Antibody variants against a Pseudomonas HEAT repeat protein

The target was a HEAT repeat domain-containing protein from Pseudomonas, possibly a single domain of it. Its modelled binding site was mostly helical and lay toward the C-terminal end.

Target sequence: MESKSDAHVVAALISIGLNEKDSQWAEKACLLLLESERKSIVTAALEALVQLARDHGKLDRNRVMPVLNSVKRRFPSLTSTVAATLDEMAMAA

Starting antibody Fv: VH: EVQLVQSGAEVKKPGESLKISCKGSGYIFSESFIGWVRQMPGKGLEWMGIIYLAKSRTRYSPSFQGQVTISADKSITTAYLQWSSLKASDTAMYYCARVESFYGPNPEWLWGQGTLVTVSS VL: DIVMTQTPLSSPVTLGQPASISCRSSQSVVNWFDRNTLSWLQQRPGQPPRLLIYEASNRASGVPDRFSGSGAGTDFTLKISRVEAEDVGVYYCMQNADPLVTFGGGTKVEIK

Predicted complex (target, then binder):
């Protein structure tokens, strides 16, 4: 229940940033959500990061990679999900 | 046992179309990448492009962009390389290569046996 | 594109003697997860390429321990400690730091 609601909230927030065509705001919002202590928010933010890469083609790797490494340390069960996220981002460019 | 099996050798004339295949067995299709590699007679290996099978998304090397089409049929774990109009300069051995993920735990590339394409008048 | 430069172009070797092949990239082949995305391939005469080494130093399944890889970043080496007749062929380095993969030009190993 709660995780479904979290995913909808994350999707809505990122969608607002994409509709405003403010990729810097959307990237910042996504990175902030990736620092969440709630696994469901982090999972949804990973999906949003892929969409952001698709829409804008280029993310700031220096800002993104430290955050993804933090996700991996905080949620070891998401390690393969982070790898899949990077695989999808690599194909989006 | 994970294997890539490519379609058989082709002898074609310039201007003809061709679609060759690379079928995987024994692996999880949804997370695999299939790349295509050209080796012209007596020459080295050239990367042509790649498809992420789960999403059917492709990236091409610049010199092959617009020259070939890479596609897949996920239901039969098969990737394809296609020409709409072959040239004599397309005569080469074509290999497919697979990796489960660029960033995941199984970074081992697996190679198909090759498909010889001969284009001559 | 990341340019991969192999040396030597040809390496004639006496049976039982070592061989060493160098590969240098124009920029780092370390990926986002800090892995060296450098592989070594062997192509025996008339055969498809075969993976020998992945991530610079890890032997692929079924590869004899006479093959070893080393290096990081931009400078990599493949060594064959004792060359056997079955080791004749062309060896390629390959980088996959991103999906636009590139290969070295190849090094032919042959028995003299």
């Amino acid at each position: 229940m709660e995780s479904k609601s979290d995913a909808h909230v994350v999707a809505a927030l990122i969608s607002i940033g994409l509709n405003e065509k403010d990729s810097q705001w959307a990237e910042k919002a996504c990175l902030l959500l990736l620092e969440s202590e709630r696994k469901s928010i982090v999972t949804a933010a990973l999906e949003a990061l892929v969409q952001l890469a698709r829409d804008h083609g280029k993310l700031d790797r220096n800002r993104v990679m430290p955050v993804l490494n933090s996700v991996k340390r905080r949620f070891p069960s998401l390690t393969s999900t982070v790898a899949a996220t990077l695989d999808e981002m690599a194909m989006a460019a | 046992e994970v294997q890539l099996v490519q379609s058989g050798a082709e002898v074609k004339k310039p201007g003809e179309s061709l679609k060759i295949s690379c079928k995987g067995s024994g692996y999880i299709f949804s997370e695999s990448f299939i790349g295509w590699v050209r080796q012209m007679p007596g020459k080295g290996l050239e990367w042509m492009g790649i498809i992420y099978l789960a999403k059917s998304r492709t990236r091409y090397s610049p010199s092959f962009q617009g020259q070939v089409t890479i596609s897949a049929d996920k239901s039969i774990t098969t990737a394809y390389l296609q020409w709409s109009s072959l040239k004599a300069s397309d005569t080469a051995m074509y290999y497919c290569a697979r990796v489960e993920s660029f960033y995941g735990p199984n970074p081992e590339w697996l190679w198909g046996q090759g498909t010889l394409v001969t284009v001559s008048s | 594109d990341i340019v991969m430069t192999q040396t030597p172009l040809s390496s004639p070797v006496t049976l039982g003697q070592p061989a060493s092949i160098s590969c240098r990239s124009s920029q780092s082949v370390v990926n986002w997860f800090d892995r060296n995305t450098l592989s070594w391939l062997q192509q025996r005469p008339g055969q498809p390429p075969r993976l020998l080494i992945y991530e610079a130093s890890n032997r692929a399944s079924g590869v004899p321990d006479r093959f070893s890889g080393s290096g990081a970043g931009t400078d990599f080496t493949l060594k064959i400690s004792r060359v056997e007749a079955e080791d004749v062929g062309v060896y390629y380095c390959m980088q996959n730091a991103d999906p636009l993969v590139t290969f070295g030009g190849g090094t032919k190993v042959e028995i003299k």

All structures and binding outcomes were predicted by computation, and none was measured. Binder residues carry the prefix H: (heavy) or L: (light), and target residues have none. Numbering is sequential along each chain and follows no antibody scheme.

In the starting model, H:S101 and the backbones of H:F102 and H:Y103 hydrogen-bonded to target D87. H:F33, H:I50, H:Y52, H:R59 and L:P99 surrounded M91, while CDR-L1 lay against a patch that included M65 and L86.

In trial 1, with H:K55->S in CDR-H2, the binder was predicted to hold the target far more firmly. The lysine had rested against E88, whereas serine only grazed E88 and R54. Target R54 gained a salt bridge with H:E31 and a backbone hydrogen bond from H:R57, whose charge no longer crowded it. Removing a long, positive side chain probably eased the fit around R54. This variant became the running best.

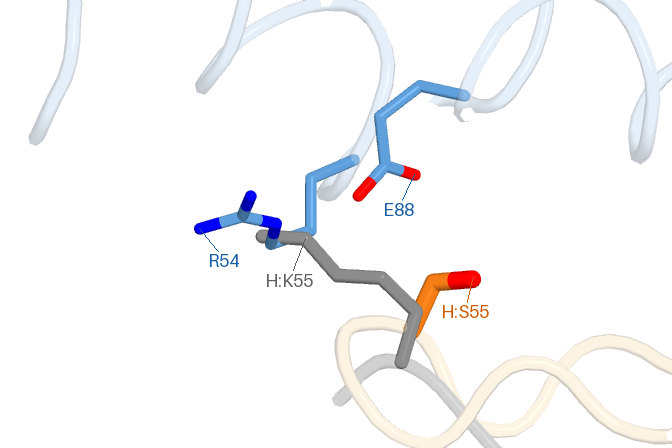
H:K55->S near target R54 and E88, with the old binder laid onto the new pose, the old side chain gray, the new one orange and target residues blue. The close-ups each come from a single predicted structure, whose polar contacts are dashed; the discussion ignores those that don't recur across predictions.

Trial 2 tested H:S55->R, for which weaker binding was computed. Arginine formed a salt bridge with E88 but brought its charge close to target R54, which lost its pairing with H:E31. As with lysine, a long cation here seemed to cost more than it gained.

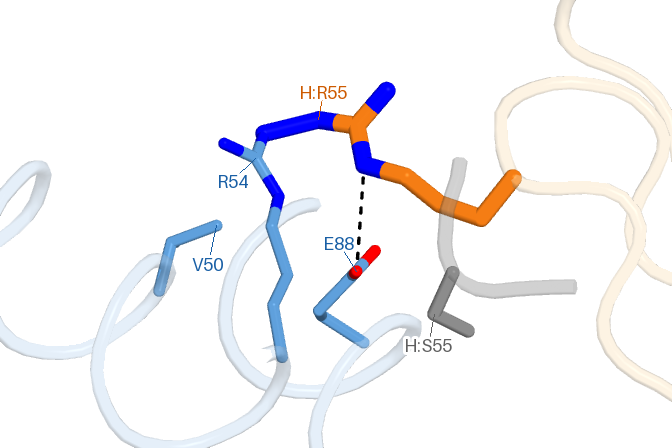
H:S55->R with target V50, R54 and E88.

Trial 3 made two mutations in CDR-H3, H:S101->L and H:Y103->R, and the predicted result was a large decline in binding. The serine had hydrogen-bonded to D87, and the tyrosine had covered A83, L86 and D87. The variant could not be placed reliably on the target, so its contacts were unknown, and neither mutation could be blamed alone.

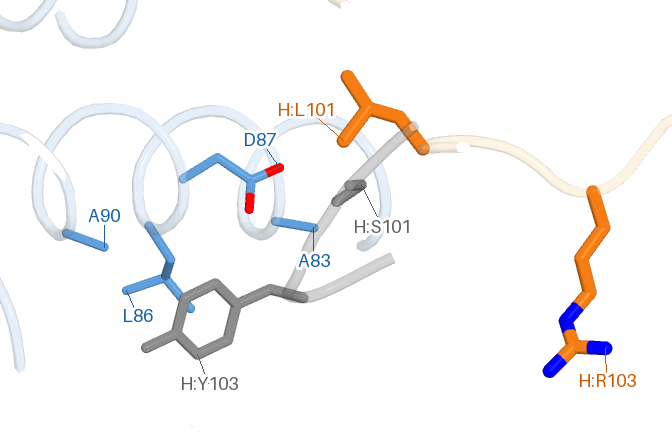
H:S101->L and H:Y103->R laid onto the earlier design's pose, with target A83, L86, D87 and A90.

In trial 4, placing H:F33->Q in CDR-H1 of the running best shifted predicted binding unfavorably. Glutamine traded the ring's packing against D87 and M91 for a hydrogen bond to D87. The binder moved, drawing H:I50 off M91 and H:Y52 off E88, which suggested that the ring helped set its position.

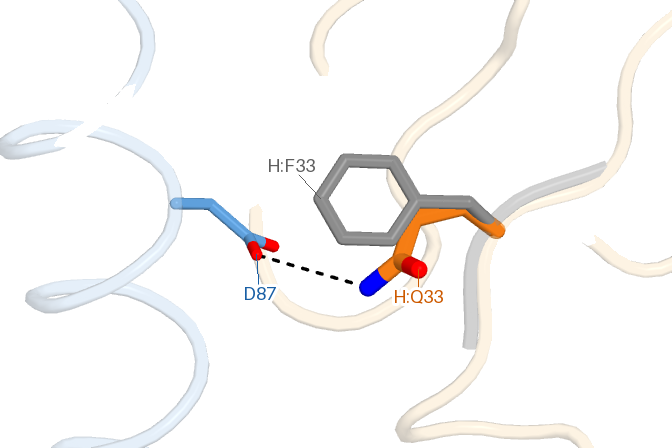
H:F33->Q beside target D87, with the old binder laid onto the new pose.

For H:Y103->L, in trial 5, modelled binding suffered greatly. Leucine kept the L86 contact and the backbone hydrogen bond to D87 but no longer packed against A83 or D87, and the H:E31 salt bridge was lost. It apparently could not span the helix surface as the broad ring had.

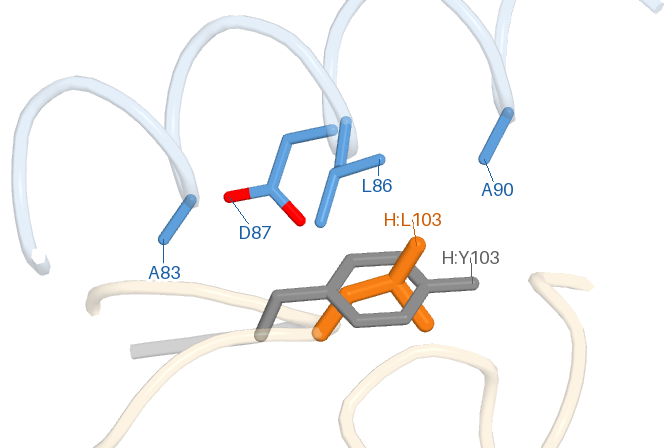
H:Y103->L with target A83, L86, D87 and A90.

With H:F33->W, in trial 6, the binder was expected to hold the target far less firmly. No dependable pose emerged. The space that phenylalanine filled against D87 and M91 may have been too small for the larger ring.

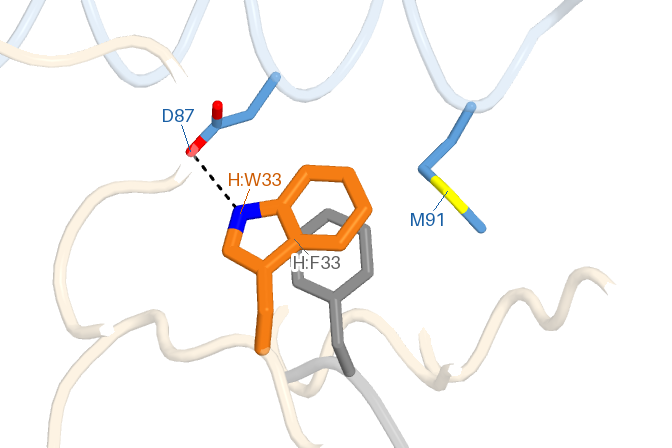
H:F33->W with target D87 and M91.

Trial 7 combined H:E31->H in CDR-H1 with H:S55->N, and computed binding was weaker. Histidine gave up the salt bridge with target R54 and found no stable partner, while asparagine hydrogen-bonded to E88. The L:W32 backbone gained a bond to K72, and L:F33 left L86. The effects of the two mutations could not be separated.

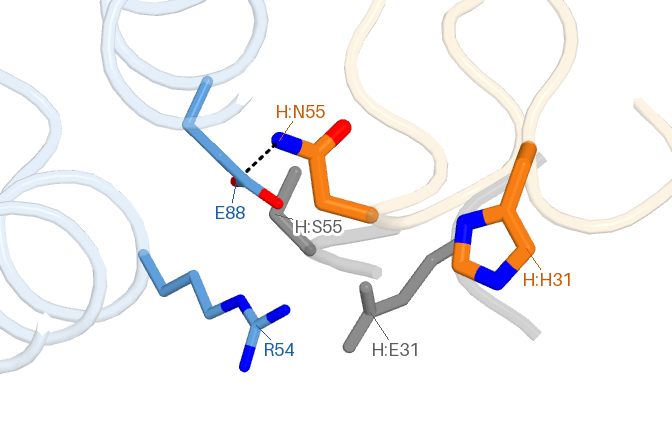
H:E31->H and H:S55->N with target R54 and E88.

Trial 8 introduced H:A54->D in CDR-H2 together with H:F102->L. The outcome was a steep decline in predicted binding. Where alanine had only brushed the target, aspartate set a negative charge near E88, while leucine preserved the backbone bond to D87. The H:E31 salt bridge and the L:P99 contact with M91 also disappeared. Charge repulsion was a plausible cause, though it was not tested alone.

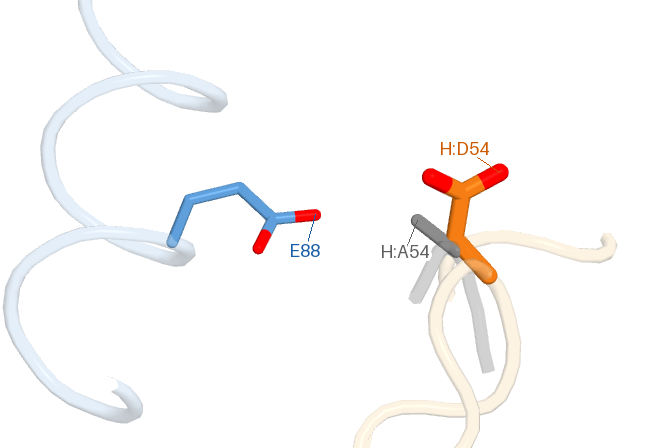
H:A54->D beside target E88, with the old binder laid onto the new pose.

In trial 9, H:F102->Y and H:G104->Y, added to the running best, moved modelled binding in an unfavorable direction. H:Y102 kept the backbone bond to D87, and H:Y104 leaned on A83, which glycine had scarcely reached. However, H:Y103 lost its packing against D87 and H:E31 its salt bridge. The added bulk may have disturbed the seating of CDR-H3 despite new contacts elsewhere.

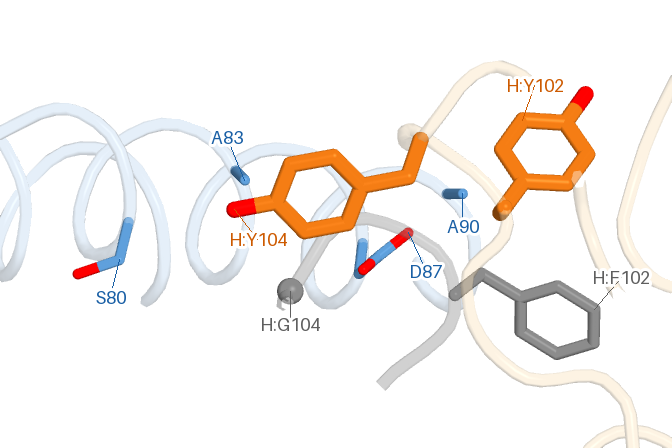
H:F102->Y and H:G104->Y with target S80, A83, D87 and A90.

For H:E31->N with H:A54->R, in trial 10, predicted binding improved. Asparagine made no lasting contact, so the salt bridge with target R54 was dispensable in this combination. The new arginine lay at the edge of A84 and E88. The backbones of L:V30 and L:N31 gained hydrogen bonds to R61, while that of H:Y103 lost its bond to D87. A positive charge near E88 may have helped, but neither mutation was isolated. Both were carried forward.

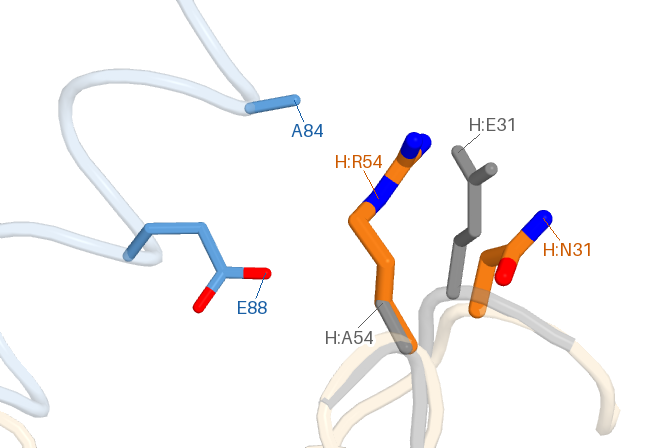
H:E31->N and H:A54->R with target A84 and E88, the old binder laid onto the new pose.

With H:S101->R, in trial 11, the modelled binder held the target much less firmly. A salt bridge to D87 replaced serine's hydrogen bond, but H:Y103 shifted its packing from A83 and D87 toward A90. The long side chain probably displaced the tyrosine, at a cost that the charge pair could not repay.

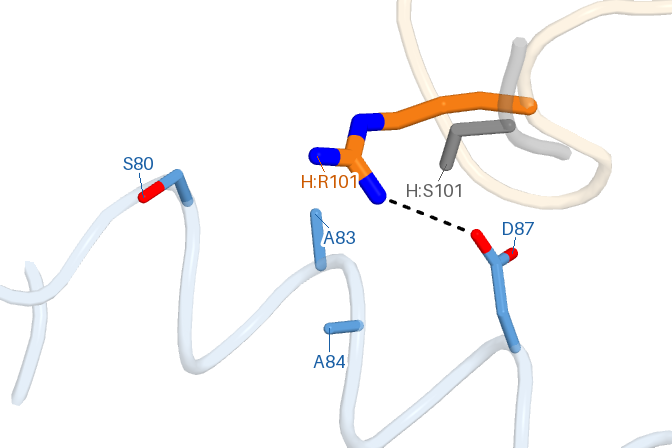
H:S101->R with target S80, A83, A84 and D87.

Trial 12 tested L:F33->V in CDR-L1, and tighter binding was computed. Phenylalanine had pressed against K72, V82 and L86, whereas valine only skimmed M65 and L86. Backbone bonding to R61 passed from L:V30 and L:N31 to L:W32. The loop may have settled better, although the contacts did not clearly explain the gain. The mutation joined the running best.

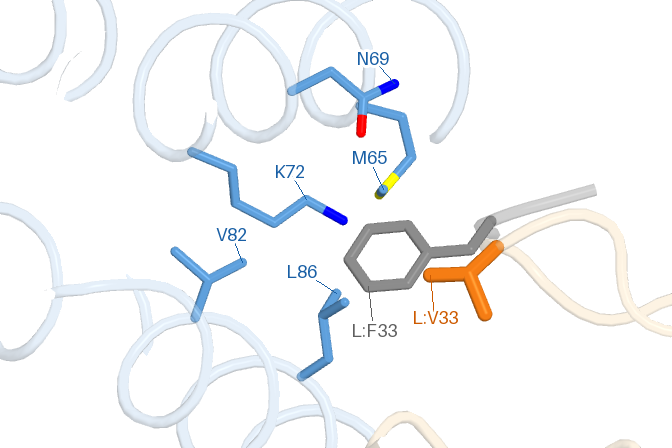
L:F33->V with target M65, N69, K72, V82 and L86.

Trial 13 made the CDR-H2 mutation H:R57->D, with essentially no change in predicted binding. Aspartate turned a like-charge approach to target R54 into a salt bridge and kept the M91 contact. H:S55 lost a hydrogen bond to E88, perhaps offsetting that benefit. The running best retained arginine.

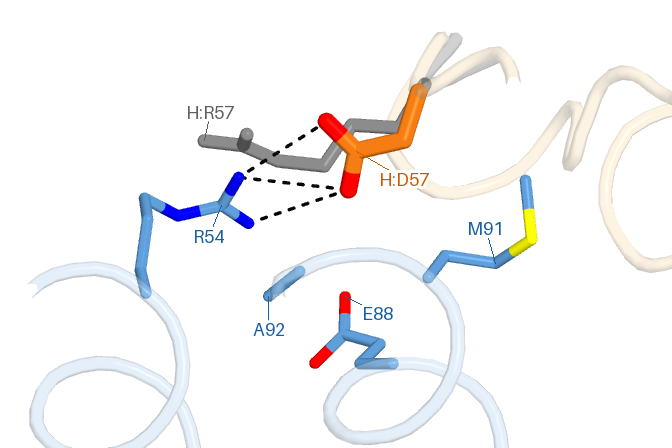
H:R57->D with target R54, E88, M91 and A92.

In trial 14, H:Y103->L, now placed in the updated running best, shifted predicted binding sharply for the worse. Leucine touched L86 and bonded to D87 through its backbone, but again lacked the ring's packing against A83 and D87. The same result in two backgrounds pointed to the value of that packing.

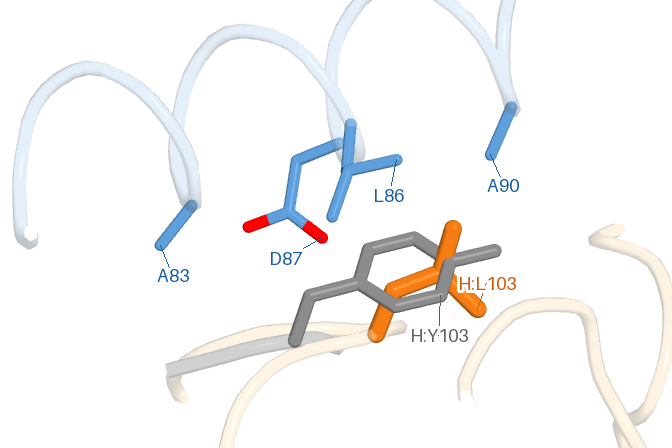
H:Y103->L beside target A83, L86, D87 and A90.

For H:T58->M in CDR-H2, in trial 15, computed binding was largely unaffected. Both side chains made only marginal contact with M91, as expected of a peripheral position. The mutation was not kept.

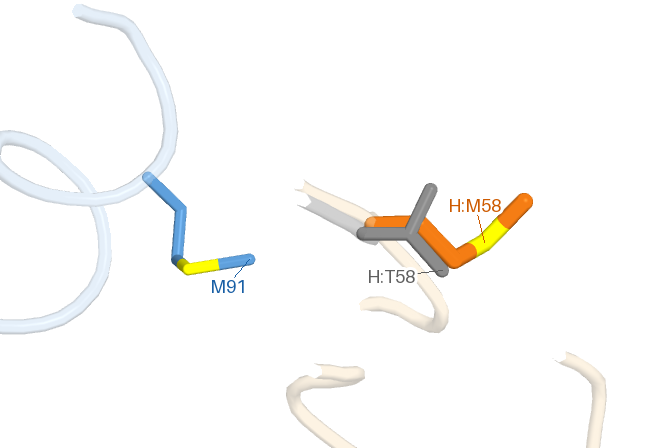
H:T58->M with target M91.

With L:P99->L in CDR-L3, in trial 16, the binder was predicted to hold the target less firmly. Leucine still met A90 and M91, but R61 lost both its bond to the L:W32 backbone and its salt bridge with L:D34. H:R59 exchanged packing against M91 for a bond to its backbone. Proline's compact, rigid ring may have helped position the light chain.

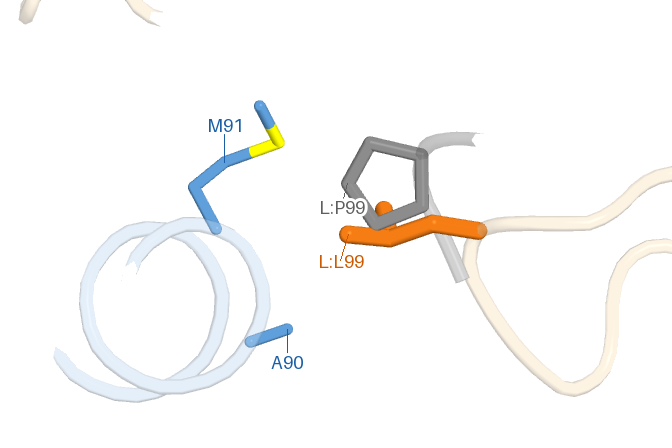
L:P99->L with target A90 and M91.

Trial 17 tested L:V33->T, and computed binding was about the same. Threonine, similar in shape but polar, made the same glancing contacts with M65 and L86, suggesting that size mattered more here than hydrophobicity. Valine was retained.

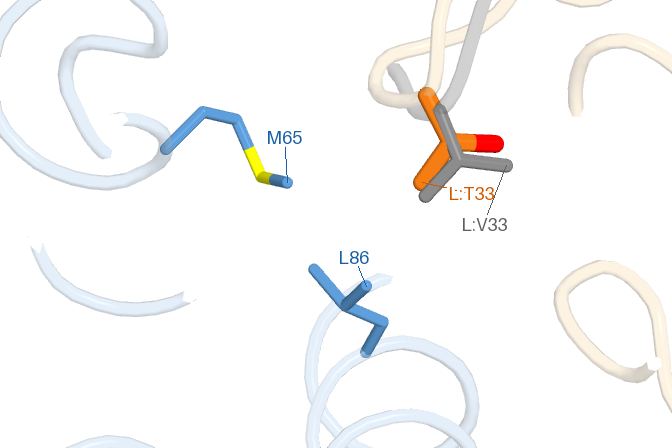
L:V33->T with target M65 and L86.

The best design overall was that of trial 12, which carried H:E31->N, H:A54->R, H:K55->S and L:F33->V and was predicted to bind far better than the start. In its confidently modelled interface, H:R54 rested on A84 and formed a salt bridge with E88, and H:S55 hydrogen-bonded to the same glutamate.

Final sequence: VH: EVQLVQSGAEVKKPGESLKISCKGSGYIFSNSFIGWVRQMPGKGLEWMGIIYLRSSRTRYSPSFQGQVTISADKSITTAYLQWSSLKASDTAMYYCARVESFYGPNPEWLWGQGTLVTVSS VL: DIVMTQTPLSSPVTLGQPASISCRSSQSVVNWVDRNTLSWLQQRPGQPPRLLIYEASNRASGVPDRFSGSGAGTDFTLKISRVEAEDVGVYYCMQNADPLVTFGGGTKVEIK

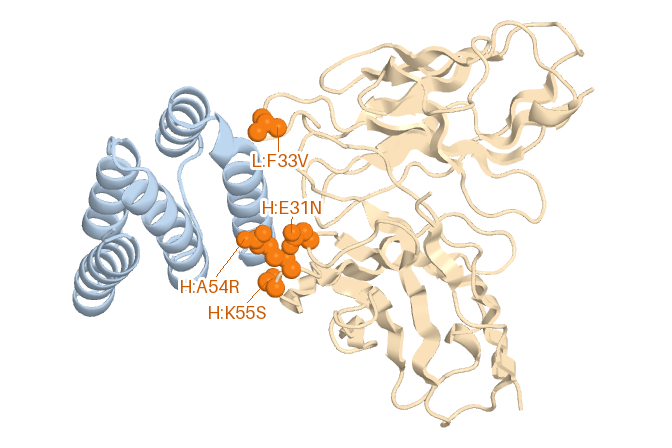
The whole final complex, with the target pale blue, the binder pale orange and side chains that differ from the start as orange spheres.

Taken together, the predictions favored a binder centered on target D87 and M91. H:Y103 was best as a broad ring across A83, L86 and D87, and H:S101 as a small hydrogen-bonding partner for D87. Beside M91, H:F33 was preferred to glutamine or tryptophan, and L:P99 to leucine. H:I50, H:Y52 and H:R59 completed that enclosure, and L:W32 and L:D34 held R61, although these five were never varied. Near E88, the predictions favored a small H:S55 and, on evidence from paired mutations only, a positive rather than negative charge at heavy position 54. Light position 33 suited a small branched side chain, while heavy positions 57 and 58 tolerated the replacements tried. The predictions argued against long cations at heavy position 55, extra bulk around H:Y103, and new polar bonds gained at the expense of aromatic packing.